The starting design was a 67-residue minibinder against an SDR family NAD(P)-dependent oxidoreductase from an unclassified Mesorhizobium. All structures here were computed, and every verdict on binding comes from a prediction rather than a measurement.

Target sequence: MERDLDGQRVVVVGASSGIGHAVAWEVAARGAEVVIMSRSMEKLQRASEGMPGHVRLHAADMRDAVGVANALADYDTIDHLVLTAVADELARAKPLADQTEEDVERSCDKMRGYFTVVQAAAHRL

Starting binder: GEEAVEAIISAISENSDKRHVILAFDGDDPEQRRQARESFRARFKGLAEKVTFVFFNDGGVDQEAAQ

A model of the two together, with the target as the first chain:
């Protein structure tokens, strides 16, 4: 496998399972320094098992601007920021008729979280 | 690998010489997808040419840059 990402820093939010985990694994295999973030250190530790190269773990809630800023404080630059905080993204979308008020609120909260992370990381991009 | 993973990795590889943001969304509502793009562009104008949106659904992956 060519290491075409050697020397690059990739931050993956939502990396403890699903798409985020697979992305983190693949960029690590290509030589990137990978920083994985999710709310649970225990899940991050399990997700990092077997990952190649240098993997850094930070437990943070992406809705918590201070927590995200603290997690990113050691990284002067970020080459790629990947936000994948949706689980089971390849499952069928929920039919529109089945969406509840709780589903709408959860979707809005995830979008706010993405923008919180981008805001905290912006000067490093 | 899944198609969503491949789309994200391709976006990273194609932009490996510049800083880049990839936002992955569960794409179940076209209006919500449009609103996400518009909100991001309005809030983060300096990042407009550095972002790729990836929307997932059971019909495939829809990948777009913010514009």
């Amino acid at each position: 496998m060519e290491r075409d990402l050697d020397g690059q820093r990739v931050v993956v939010v939502g990396a403890s399972s699903g798409i985020g985990h697979a992305v983190a694994w693949e960029v690590a295999a290509r030589g990137a320094e990978v920083v994985i973030m999710s709310r649970s250190m225990e899940k991050l530790q399990r997700a990092s098992e077997g990952m190649p190269g240098h993997v850094r773990l930070h437990a943070a809630d992406m809705r918590d601007a201070v927590g995200v800023a603290n997690a990113l404080a050691d990284y002067d630059t970020i080459d790629h920021l990947v936000l994948t905080a949706v689980a089971d993204e390849l499952a069928r979308a929920k039919p529109l008729a089945d969406q509840t008020e709780e589903d709408v609120e959860r979707s809005c909260d995830k979008m706010r979280g993405y923008f919180t992370v981008v805001q905290a990381a912006a000067h490093r991009l | 690998g899944e198609e969503a993973v491949e789309a994200i990795i391709s976006a990273i590889s194609e932009n490996s010489d510049k800083r880049h943001v990839i936002l992955a969304f569960d794409g179940d509502d076209p209006e919500q997808r449009r609103q996400a793009r518009e909100s991001f562009r309005a809030r983060f104008k300096g990042l407009a040419e550095k972002v790729t949106f990836v929307f997932f659904n059971d019909g495939g992956v829809d990948q777009e840059a913010a514009q």

The binder's first strand, R19 to F25, paired backbone to backbone with target D79, L81 and L83. Its first helix lay across target I19, A22 and V23. On the other side, binder F40, F44 and L47 covered a nonpolar patch including target F115, V118 and L125. Below, residues belong to the binder unless marked as the target's.

## Mutant 1: A24S and F44H

A24 paired with target L83 and touched T84 and Y114, while F44 rested on target F115, V118 and Q119. After these substitutions, the binder was predicted to hold on more loosely than the parent sequence. S24 kept alanine's contacts, but H44 lost target F115. A more polar ring may suit that patch poorly, though neither change was tested alone.

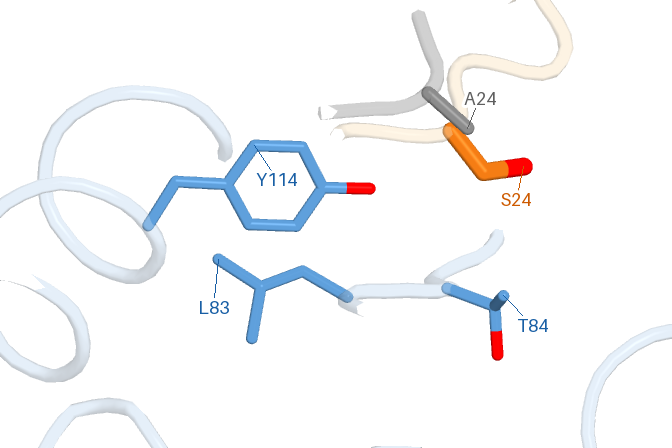
A24S near target L83, T84 and Y114, with the old side chain gray, the new one orange and target residues blue. Each close-up shows one of several predicted models, with close polar atoms joined by dashes; the text follows the consensus of the predictions, so the two can differ.

## Mutant 2: L47A

L47, in the third helix, leaned on target L125. The computed effect of L47A on binding was unfavorable. Alanine made no steady target contact, and V21 also lost target L125, suggesting that leucine's reach held this nonpolar cluster together.

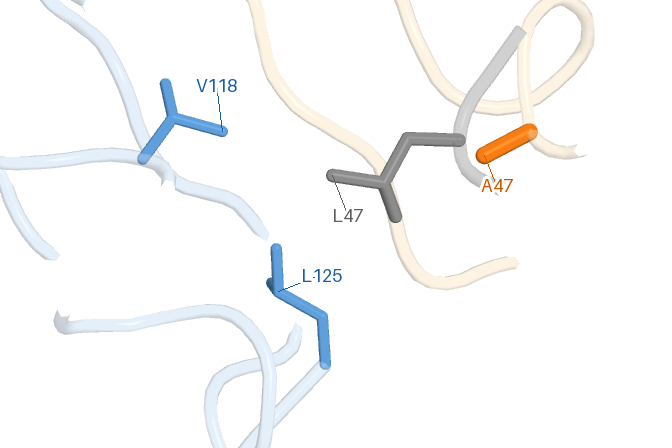
L47A with target V118 and L125.

## Mutant 3: R19V and K50L

R19 lay against target T77, D79 and L125, and K50 only grazed that leucine. All told, this mutant was predicted to bind far more weakly. V19 touched target L81 and L125, the pose shifted, and A24 and F25 lost target Y114. Valine may be too short and nonpolar for the strand's entrance, but K50L could share the blame.

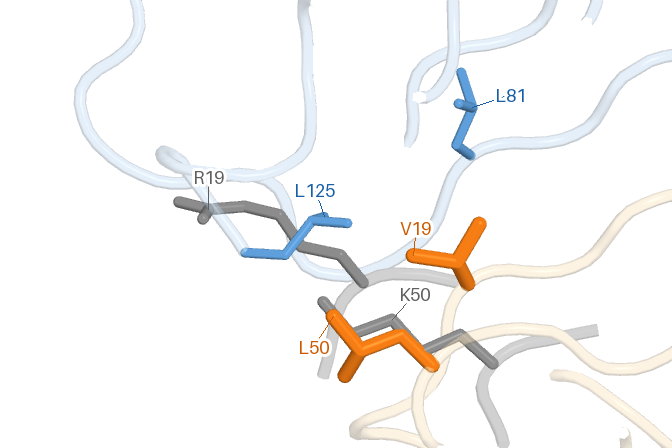
R19V and K50L with target L81 and L125, the old binder overlaid on the new pose.

## Mutant 4: R19Q

This substitution replaced only the arginine beside target T77, D79 and L125. In the model, it left the binder no better or worse at binding. Glutamine stayed against target D79 and L125 and hydrogen-bonded to the backbone of target I78 and R124. A long, neutral polar side chain apparently sufficed.

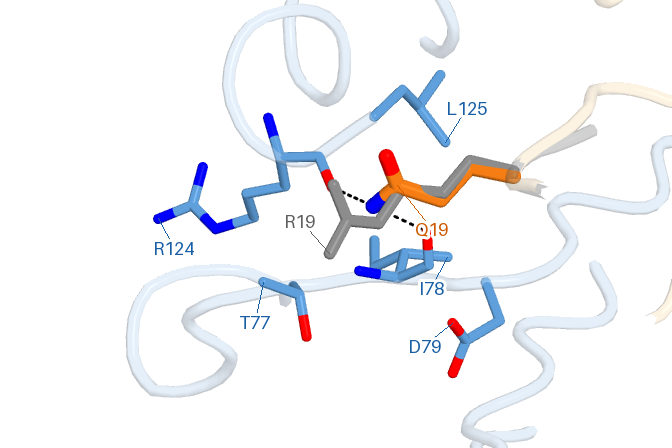
R19Q with target T77, I78, D79, R124 and L125.

## Mutant 5: V5E

V5, in the first helix, touched target I19 and A22. With V5E, the predicted grip was about as tight as the parent sequence's. Glutamate kept target A22, lost I19 and sat near the like-charged target E26. The contacts alone don't explain that tolerance.

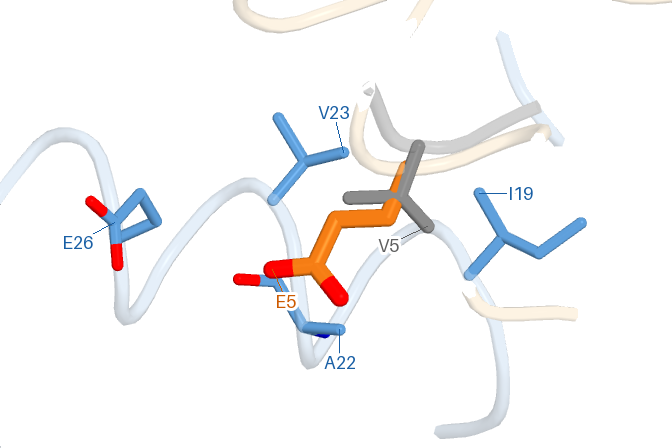
V5E with target I19, A22, V23 and E26.

## Mutant 6: F40I and L47G

F40 covered target F115 and V118, and L47 met target L125. The prediction for this pair was unfavorable. Neither replacement held a steady target contact, and A24 and F25 lost target Y114. Smaller side chains probably left the patch underfilled, although shortening L47 had already hurt, so the cost of F40I is unclear.

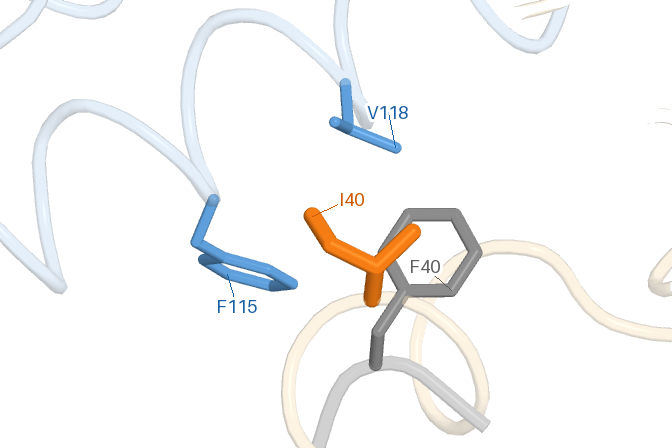
F40I with target F115 and V118.

## Mutant 7: V21E

V21, within the pairing strand, nestled against target L81 and L125. Overall, V21E was expected to bind more weakly. Glutamate hydrogen-bonded to target H80 and paired with L81's backbone, but gave up valine's packing. The new bonds seemingly could not replace that snug nonpolar fit.

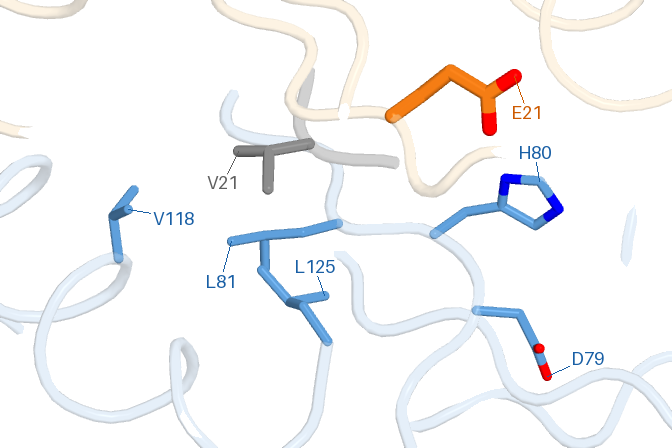
V21E with target D79, H80, L81, V118 and L125.

## Mutant 8: H20S

H20 made backbone hydrogen bonds with target D79 and L81. In the model, H20S left the binder better at binding. Serine kept the pairing and hydrogen-bonded to target H80, while R19 gained a salt bridge to target D79 and a bond to R124's backbone. A small hydroxyl side chain may let this end of the strand settle. This became the parent sequence.

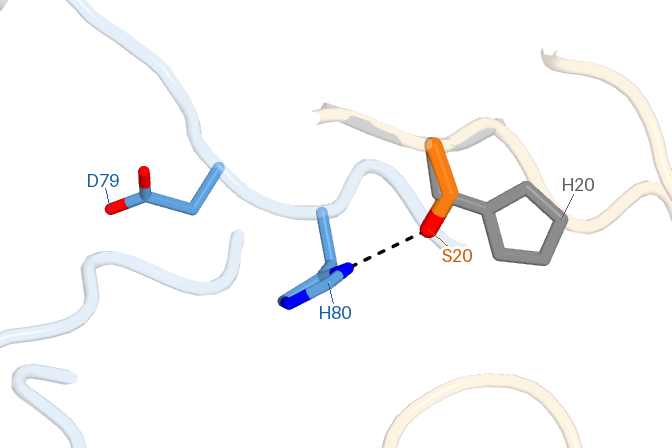
H20S with target D79 and H80.

## Mutant 9: V21N

Here asparagine replaced the valine against target L81 and L125. The binder was then predicted to hold on more loosely than the new parent sequence. N21 bonded to target H80 and the backbone of D79 and L81, but the pose shifted and S16 lost target Q8. Even without a charge, a polar group seemed a poor substitute for valine.

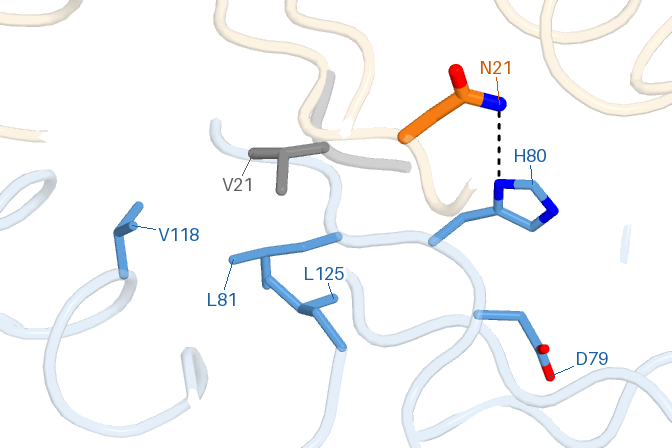
V21N with target D79, H80, L81, V118 and L125.

## Mutant 10: S20R

S20 paired with target D79 and L81 and hydrogen-bonded to H80. The computed verdict on S20R was unfavorable. Arginine kept the pairing but merely rested on target H80, and V21 lost its packing against target L81. As with histidine, extra bulk probably fitted less well than serine.

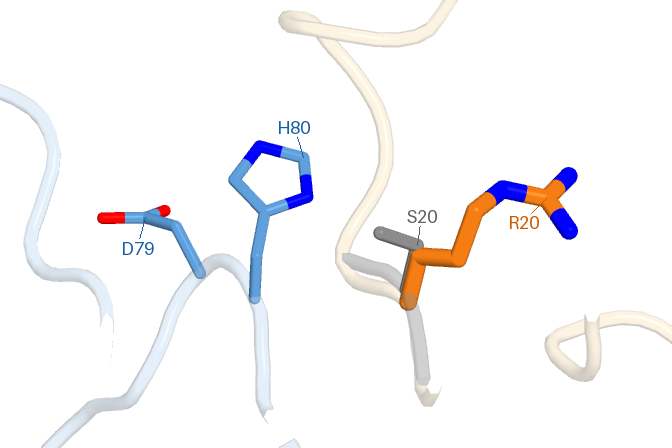
S20R with target D79 and H80.

## Mutant 11: I12H

I12 sat against target L5 and H80. On balance, I12H was predicted to bind no differently. Histidine hydrogen-bonded to target Q8 instead, while V5 traded target I19 and A22 for E26 and R30. The helix's new contacts may have offset those it lost.

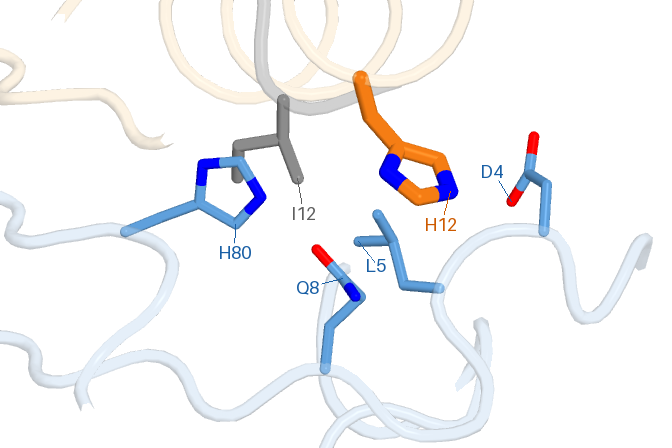
I12H with target D4, L5, Q8 and H80, the old binder overlaid on the new pose.

## Mutant 12: A4Y

A4 touched target I19 near the start of the first helix. A4Y left modelled binding neither better nor worse. Tyrosine touched the same residue, so this spot probably had room for a ring but little to offer it.

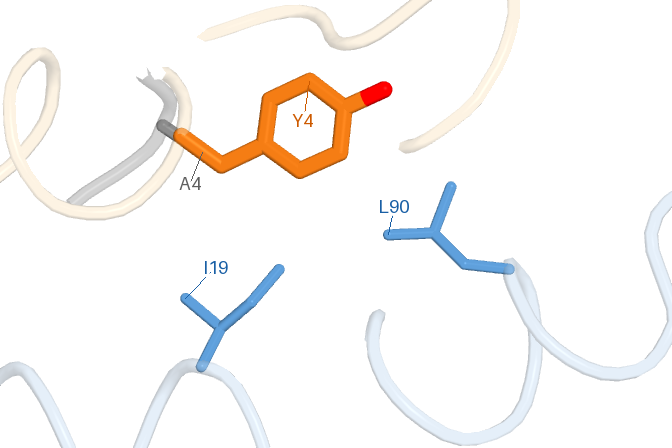
A4Y with target I19 and L90.

## Mutant 13: R19Q and D26N

R19 now had its salt bridge to target D79, while D26 touched target R92 near the like-charged E89. With both replaced, the predicted hold was about as tight as the parent sequence's. Q19 again bonded to the backbone of target I78 and R124, and N26 only brushed target V86. Neither charge looked essential, though opposing effects could have canceled.

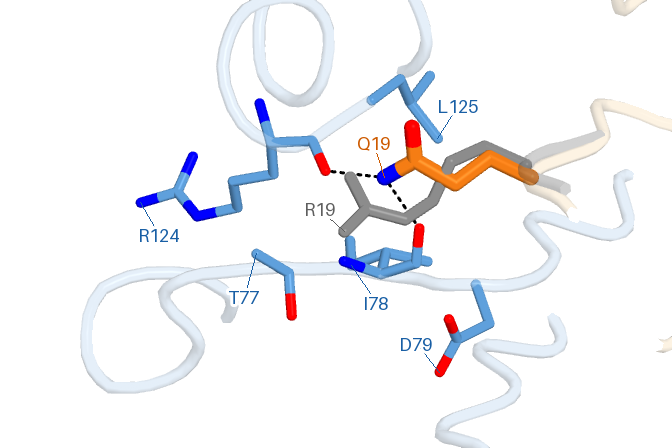
R19Q with target T77, I78, D79, R124 and L125.

## Mutant 14: S39A

S39, in the second helix, made only glancing contact with target F115 in the parent sequence. The predicted effect of S39A was favorable. Alanine just skimmed target M111 and F115, but F40 gained target Y114 and I9 gained target R30, while a few contacts elsewhere lapsed. Alanine favors helices and may have helped seat F40, since its own contacts explain little. It was carried forward.

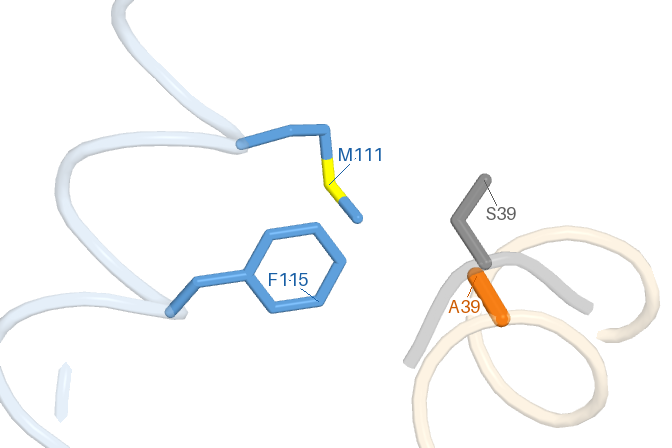
S39A with target M111 and F115.

## Mutant 15: K18L and L23I

K18 was barely in reach of target D79 and H80, whereas L23 packed against target L83 and Y114. Altogether, this mutant was expected to bind far more weakly. L18 remained peripheral, but I23 lost target Y114 and scarcely reached L83. Branching closer to the backbone may have spoiled the fit, though K18L cannot be ruled out.

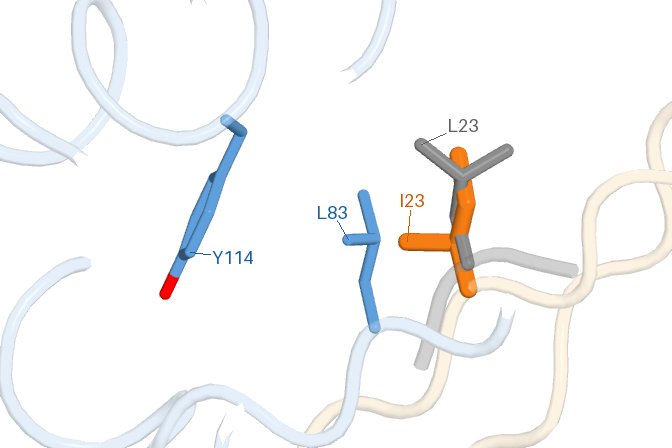
L23I with target L83 and Y114.

## Mutant 16: S13R and S16R

S13 hydrogen-bonded to target D4 and R30, and S16 made a backbone hydrogen bond to target Q8. In the model, the two arginines left the binder better at binding. R13 formed a salt bridge with target D4, despite lying near the positive R30. R16 kept target Q8 and added a bond to D4's backbone. Long, positive side chains plausibly suit this acidic loop, but their shares cannot be separated. Both joined the parent sequence.

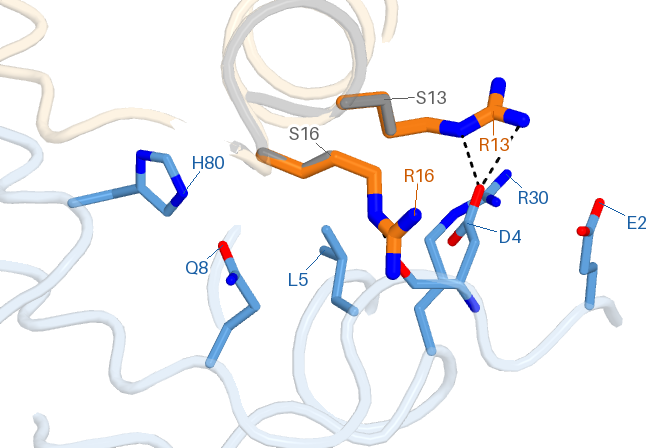
S13R and S16R with target E2, D4, L5, Q8, R30 and H80.

## Mutant 17: V21I

V21 now packed only against target L81. After V21I, the binder was predicted to hold on more loosely than the parent sequence. Isoleucine reached target V118 and L125 instead, while F40 lost target M111 and Y114, and D26 lost a salt bridge to target K110. With glutamate and asparagine also unfavorable, this site appeared to select for size as well as nonpolar character.

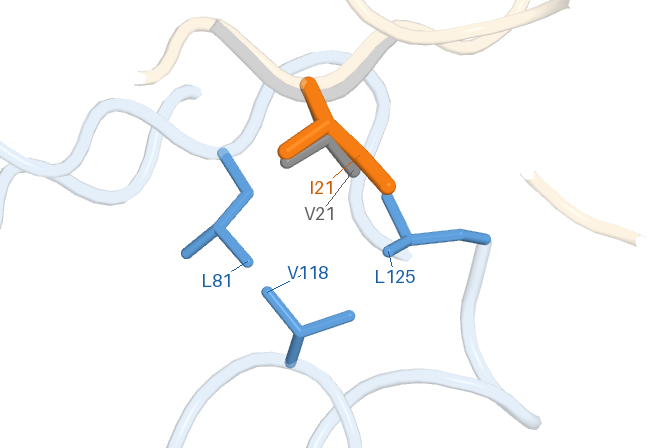
V21I with target L81, V118 and L125.

## What the predictions favor

The best design was mutant 16, carrying S13R, S16R, H20S and S39A. It was predicted to bind far better than the start, with a confidently modelled interface.

Final binder: GEEAVEAIISAIRENRDKRSVILAFDGDDPEQRRQAREAFRARFKGLAEKVTFVFFNDGGVDQEAAQ

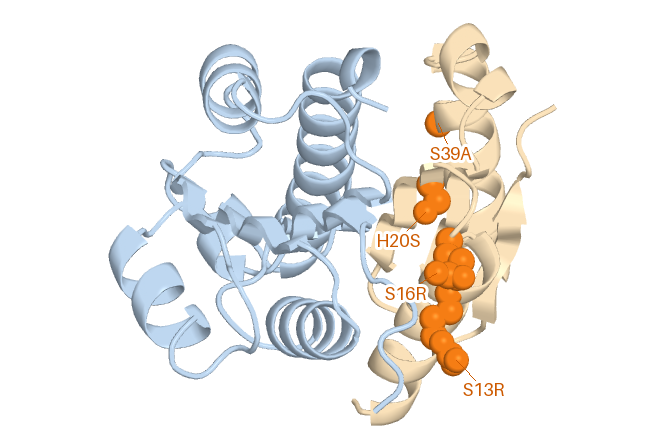
The final complex, with the target pale blue, the binder pale orange and side chains that differ from the start as orange spheres.

The predictions favor a strand paired along target D79 to L83, with a long polar residue at binder position 19, a small hydroxyl at 20, valine at 21 and probably leucine at 23. They favor keeping large nonpolar side chains at 40, 44 and 47 over the target's Y114, F115, V118 and L125 patch, with alanine at 39. Arginines at 13 and 16, taken together, suit the region around target D4.

Positions 4, 5 and 12 each tolerated a very different side chain without predicted gain. The changes to avoid are bulk at 20, polarity or extra size at 21, and shortening at 47. The pairs R19V with K50L and K18L with L23I carried the largest predicted penalties.